# Mutating a minibinder against a cupin domain protein

The target is an (S)-ureidoglycine aminohydrolase cupin domain-containing protein, and the binder is an 89-residue helical minibinder. All structures here are models, and every effect on binding is a computed estimate with no experiment behind it.

Target sequence: MVSTTARIPKVTVADVELDDWTLPDEAITDGNPVAKGKLLWQSDDKRLANGVWSCEPGSFNWEYTWDETIYFIEGEAVITDQDGVSVTCRAGDLFYVPIGTMTHWKVVAPVRKAFHFRSDDPVII

Starting design: SSEKIKKLFKLLKKKNLTEEDKKEIKKLLREIMKGPGPIQIFAFKSVFFNAAYEYKEKNGNEEDYKELKKIFRELLREVIEALDDDDDQ

The binder's helix 3 lies across the target's W21, P24, W62, E63, T65 and M102. Helix 4 meets the target loop running from D121 to I124, and the binder's K45 and R73 both form salt bridges with D121. This design is the first lead, and each new design mutates whichever is the current lead.

## Design 1: F42I/I80V

The binder's F42 sits among the target's W21, W62, W66, V123 and I125, while I80 on helix 4 touches target P122 and I124. Once F42I/I80V is introduced, the binder is predicted to bind more weakly. The variant cannot be placed reliably on the target. Both mutations remove hydrophobic bulk, and isoleucine's branch near the backbone may fit poorly at 42, but their effects cannot be separated.

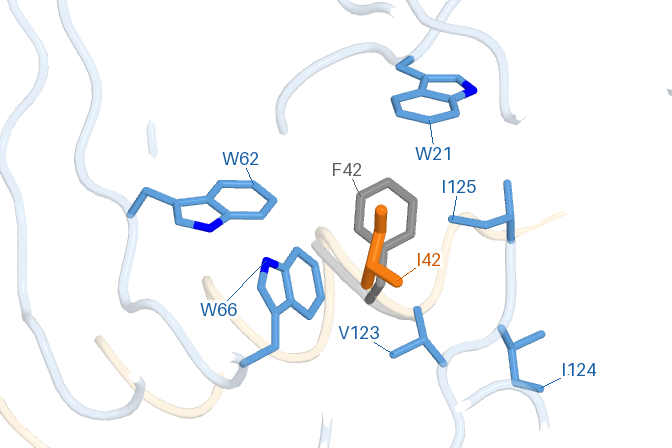
F42I beside target W21, W62, W66 and V123 to I125, with the old side chain gray, the new one orange and target residues blue. These views use one predicted model apiece and draw its polar contacts as dashes; a bond that most other predictions lack is treated as absent in the text.

## Design 2: K45L/F49M

On helix 3, K45 touches target T65 and pairs with D121, and F49 rests against target E63 and T65. In a word, the prediction for K45L/F49M is worse, and by a wide margin. No dependable binding mode emerges. Leucine cannot form the salt bridge and methionine lacks the flat ring, so either could contribute.

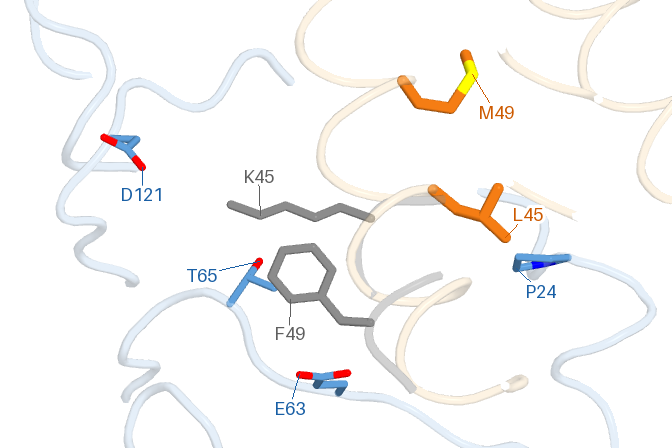
K45L and F49M with target P24, E63, T65 and D121.

## Design 3: N50K/D87I

The binder's N50 makes a backbone hydrogen bond with target E63 and touches M102, whereas D87 on helix 4 has no lasting target contact. The computed outcome of N50K/D87I is a loss of binding. The variant's placement is uncertain. A long, charged lysine may be awkward beside M102, though D87I could also matter.

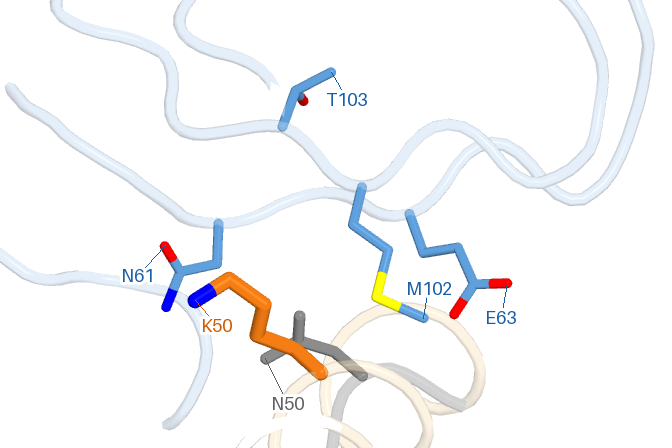
N50K with target N61, E63, M102 and T103.

## Design 4: K45L/L83W

K45 reaches the target's T65 and D121, and L83 on helix 4 leans on target I124. Of the current lead and the K45L/L83W variant, the better predicted binder is the lead, by far. The model settles on no clear arrangement. Tryptophan may crowd I124, but two large setbacks sharing K45L cast suspicion on leucine beside the charged D121.

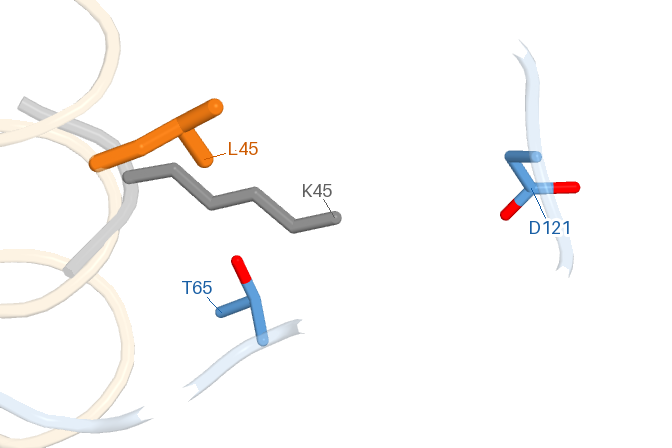
K45L with target T65 and D121.

## Design 5: S46G/I80V

S46, on helix 3, touches target W62 and hydrogen-bonds to the backbone of E63, while I80 contacts target P122 and I124. In the S46G/I80V variant, the modelled interaction is greatly weakened. Its position on the target is unresolved. Glycine removes the side chain and tends to loosen helices, a plausible cause, although I80V is not tested alone.

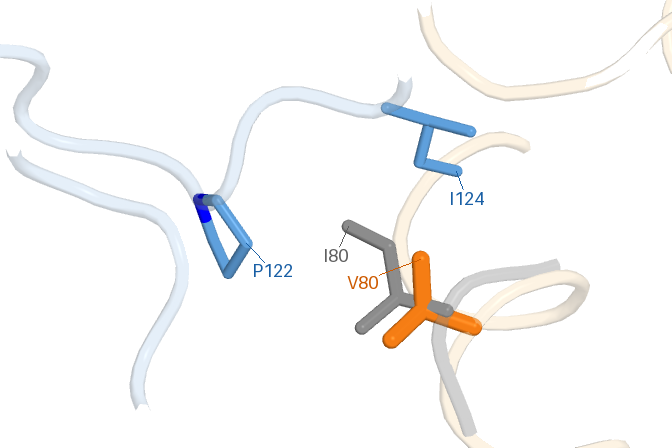
I80V with target P122 and I124, the variant overlaid on the earlier design's pose.

## Design 6: S46N/V47M

S46 lies against the target's W62 and E63, and its neighbor V47 meets target P24, E26 and A27. With S46N/V47M in place, the binder is expected to be weaker. There is no trustworthy complex to inspect. Both side chains grow, so helix 3 may no longer sit as close to the target.

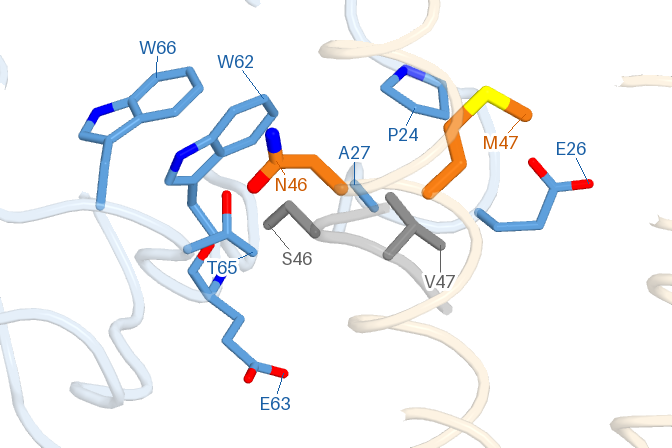
S46N and V47M with target P24, E26, A27, W62, E63, T65 and W66.

## Design 7: K45Q/S46P

K45 supplies a salt bridge to target D121, and S46 a hydrogen bond to the target's E63 backbone. Summed up in a word, the prediction for K45Q/S46P is neutral, and the lead stays.

Q45 keeps the T65 contact without the salt bridge. P46 touches W62 and T65, with a backbone-to-backbone hydrogen bond to E63. The binder's Y65 and K69 gain a hydrogen bond and a salt bridge, respectively, to target E63. Meanwhile binder F42 loses W62, A43 loses P24, and N50 loses its bond to E63. Gains and losses may cancel, and the charge at 45 appears dispensable in this pairing.

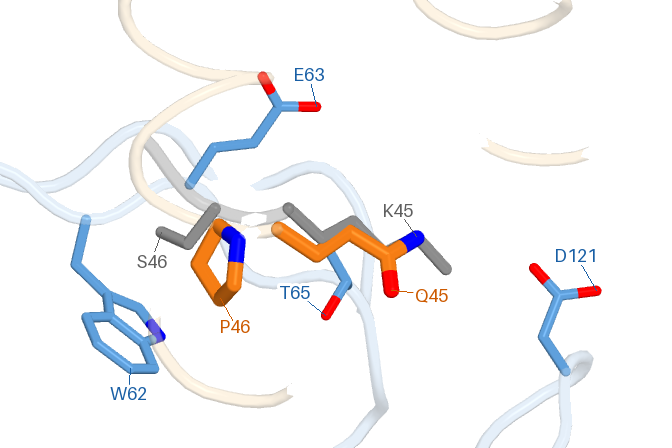
K45Q and S46P with target W62, E63, T65 and D121.

## Design 8: S46V/V79I

S46 sits against target W62 and E63, while V79 on helix 4 only grazes target I124. The predicted outcome of S46V/V79I is a loss of binding. The model cannot position this variant with confidence. Valine drops the hydroxyl, but so does the tolerated proline, so its branched shape is the likelier problem if position 46 is responsible.

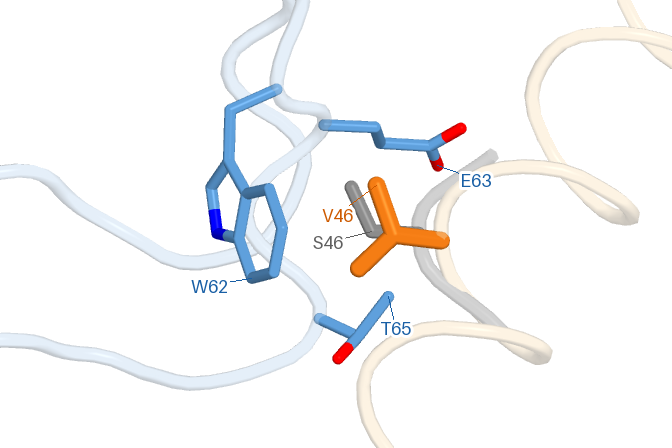
S46V with target W62, E63 and T65.

## Design 9: N50L/L76M

N50 contacts the target's E63 and M102, and L76 on helix 4 touches target D121. Between the current lead and N50L/L76M, neither is predicted to bind better, so the lead is kept. L50 spreads over N61, W62, E63 and M102 but lacks the hydrogen bond. M76 shifts to I124, which binder V79 now also meets. Added nonpolar contact may offset the lost bond.

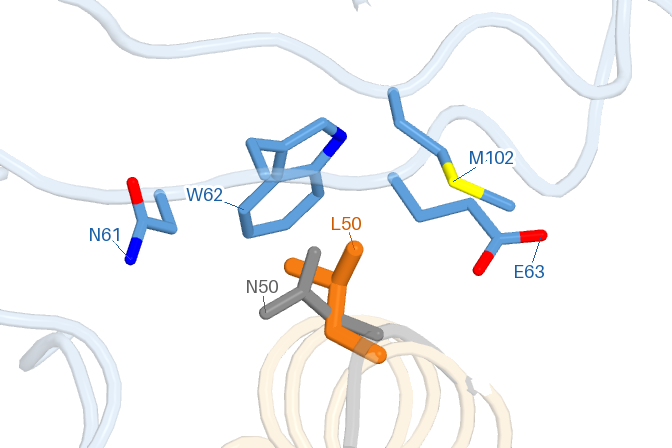
N50L with target N61, W62, E63 and M102.

## Design 10: F49L/D87E

F49 covers target E63 and T65, while D87 has no persistent partner on the target. In the F49L/D87E variant, the computed interaction is weakened, and no reliable pose is found. D87E is conservative, and both replacements of F49 accompany losses, which suggests that the broad ring is useful here.

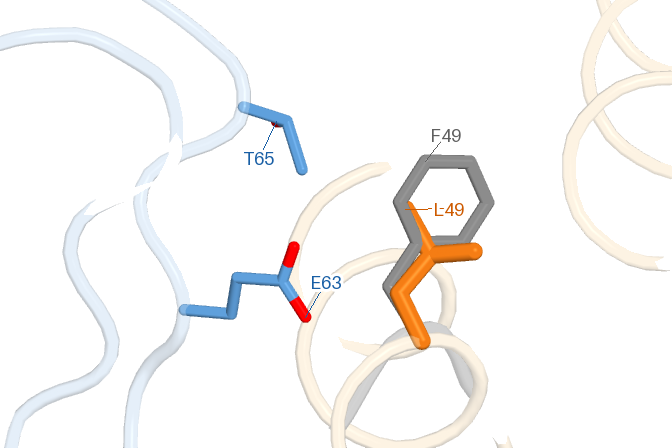
F49L with target E63 and T65.

## Design 11: F42W/F44Q

F42 occupies the hydrophobic patch around target W21 and W66, and F44 just brushes target P24. Once F42W/F44Q is introduced, the binder becomes much weaker in the prediction. How it would dock is unclear. Tryptophan may be too large for the patch, or losing F44 may disturb the binder's own fold.

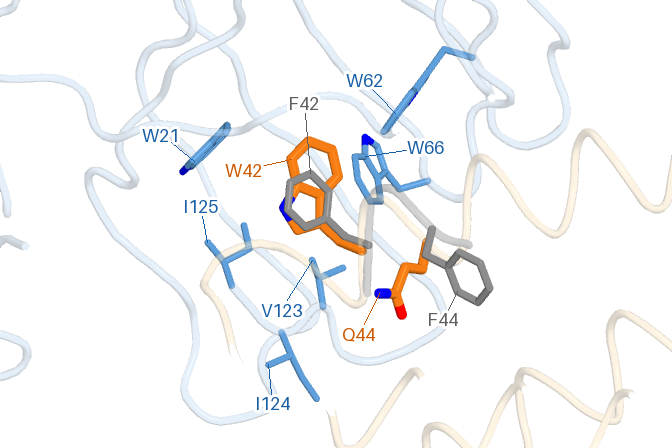
F42W and F44Q, shown with target W21, W62, W66 and V123 to I125.

## Design 12: I5L/K45Y

I5 on helix 1 makes only glancing contact with target E26, while K45 engages target T65 and D121. My short verdict on I5L/K45Y is much worse, as predicted binding goes. The modelled placement is unreliable. Leucine and tyrosine at 45 both accompany large losses and glutamine does not, suggesting that this site prefers a slender, flexible, polar side chain.

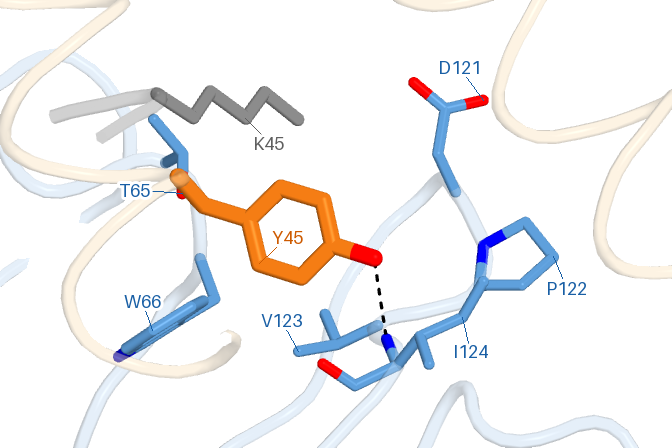
K45Y with target T65, W66 and D121 to I124.

## Design 13: Q40P/A43V

Q40, in the loop before helix 3, touches target W21, and A43 touches target P24 and W62. The outcome of Q40P/A43V is a large predicted gain in binding, and this variant becomes the current lead.

P40 contacts W21 and I125, and V43 contacts L23 and W62. The binder's I39 now reaches target T22 and P24, and F42 gains a backbone-to-backbone hydrogen bond with target I124. Binder V47 lets go of E26, and N50 of M102. Proline may stiffen the entry to the helix while valine fills nonpolar space, but the credit belongs to the pair.

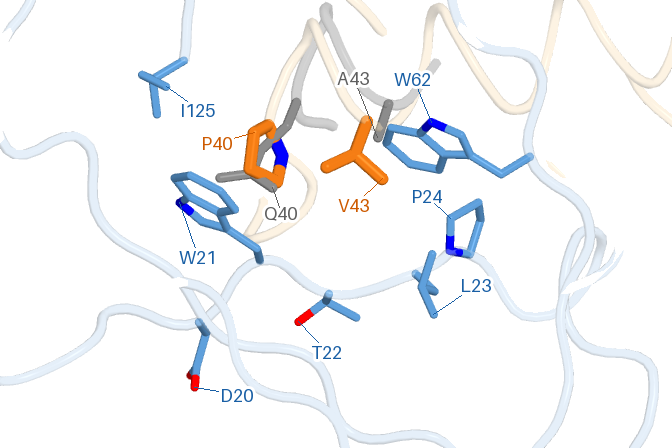
Q40P and A43V with target D20 to P24, W62 and I125.

## Design 14: I5V/I41T

In the current lead, I5 rests on target E26, and I41 on helix 3 meets target I124. Neither the lead nor I5V/I41T comes out as the better predicted binder, so these mutations are dropped. V5 only skims E26, while T41 retains I124. Binder L76 gains I124, and binder I39 loses T22. Both positions seem to tolerate a smaller branched residue.

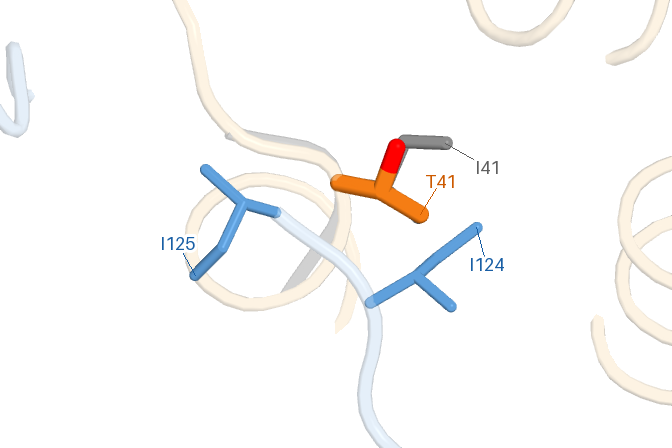
I41T with target I124 and I125.

## Design 15: F42L/I80V

F42 contacts target W21, W62, W66, V123 and I125 and bonds to the I124 backbone, while I80 touches target P122 and I124. In the F42L/I80V variant, the predicted interaction is strengthened, making it the current lead.

L42 trades W62 for F117 and keeps the rest, and V80 retains both partners. Binder V43 gains W21, S46 hydrogen-bonds to T65, and N50 reaches N61, while I39 loses T22. The smaller leucine may let helix 3 settle closer. Design 1 pairs I80V with isoleucine and loses ground, hinting that shape matters at 42, although it also lacks Q40P/A43V.

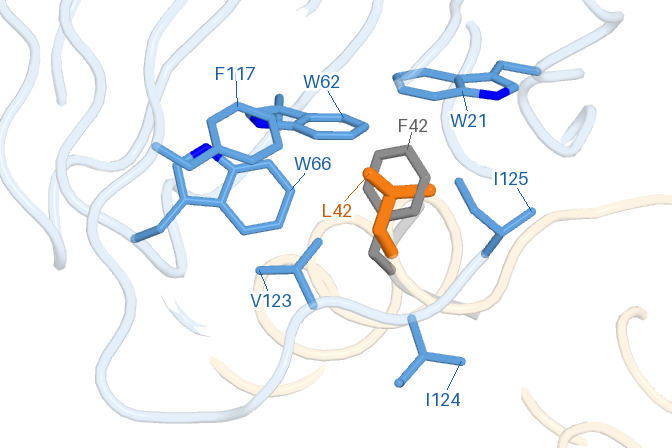
F42L with target W21, W62, W66, F117 and V123 to I125.

## Design 16: L42I/R73Q

L42 sits in the target's hydrophobic patch, and R73 on helix 4 lies against target D121 in a salt bridge. Once L42I/R73Q is introduced, the binder is modelled as weaker, and the lead stays.

I42 keeps leucine's contacts and adds target L39, so its contacts do not explain the decline. Q73 only hydrogen-bonds to D121, and binder K45 and L76 lose their hold on that residue, although V79 gains I124. Losing both salt bridges is a plausible cause, though isoleucine at 42 also features in an earlier loss.

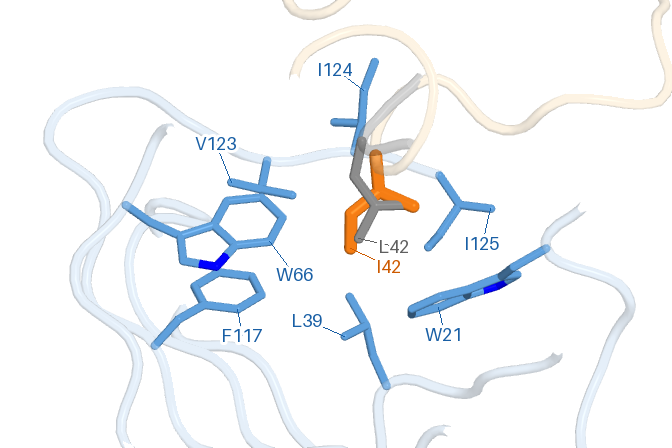
L42I with target W21, L39, W66, F117 and V123 to I125.

## Design 17: N50A/Y53H

N50 now touches target N61, W62 and E63, and Y53, a turn further along helix 3, touches target M102. If I had to describe the prediction for N50A/Y53H in a word, it would be better, and both mutations are kept.

A50 contacts N61, W62 and M102, while H53 retains M102 and adds a hydrogen bond to E63. Binder E54 gains M102, and L42 loses F117. Small, helix-favoring alanine may allow a closer approach as histidine supplies a polar partner, though neither is tested alone.

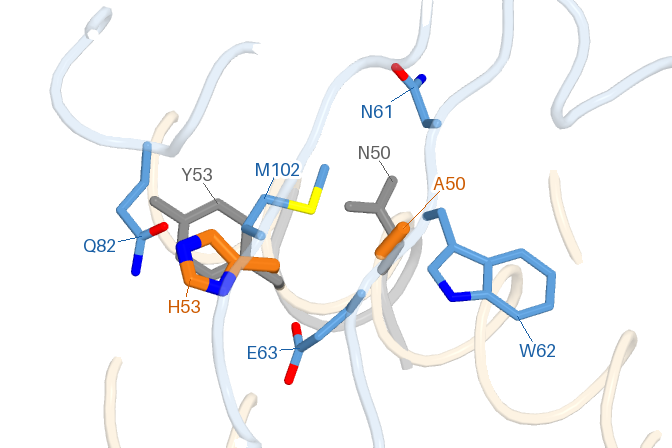
N50A and Y53H with target N61, W62, E63, Q82 and M102.

## What the target wants from a binder

The best design carries Q40P/F42L/A43V/N50A/Y53H/I80V. It is predicted to bind far better than the start, with a confidently modelled interface.

Final design: SSEKIKKLFKLLKKKNLTEEDKKEIKKLLREIMKGPGPIPILVFKSVFFAAAHEYKEKNGNEEDYKELKKIFRELLREVVEALDDDDDQ

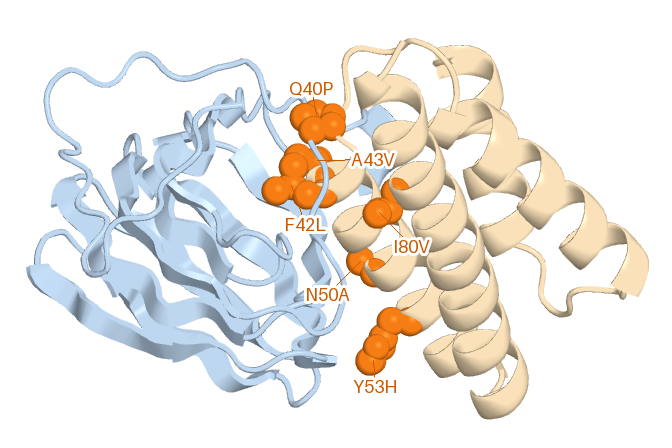
The final complex, with the target pale blue, the binder pale orange and side chains that differ from the start as orange spheres.

The predictions favor compact nonpolar residues at the start of helix 3. Binder P40, L42 and V43 together cover the target's W21, L23, W62, W66, V123 and I125, with the backbone at 42 bonded to I124. Along the helix, they favor serine at 46 for hydrogen bonds to target E63 and T65, valine at 47 against P24, and a ring at 49. Alanine at 50 with histidine at 53 suits the strands around target N61, E63 and M102.

At target D121, the predictions favor keeping binder K45 and R73, although glutamine at 45 is tolerated alongside proline at 46. Binder V80 and L83 provide nonpolar cover for target I124.

The substitutions to avoid, on these predictions, are leucine or tyrosine at 45, isoleucine or tryptophan at 42, glycine, asparagine or valine at 46, leucine or methionine at 49, and lysine at 50. Every design changes two positions, so each preference remains an inference from paired mutations.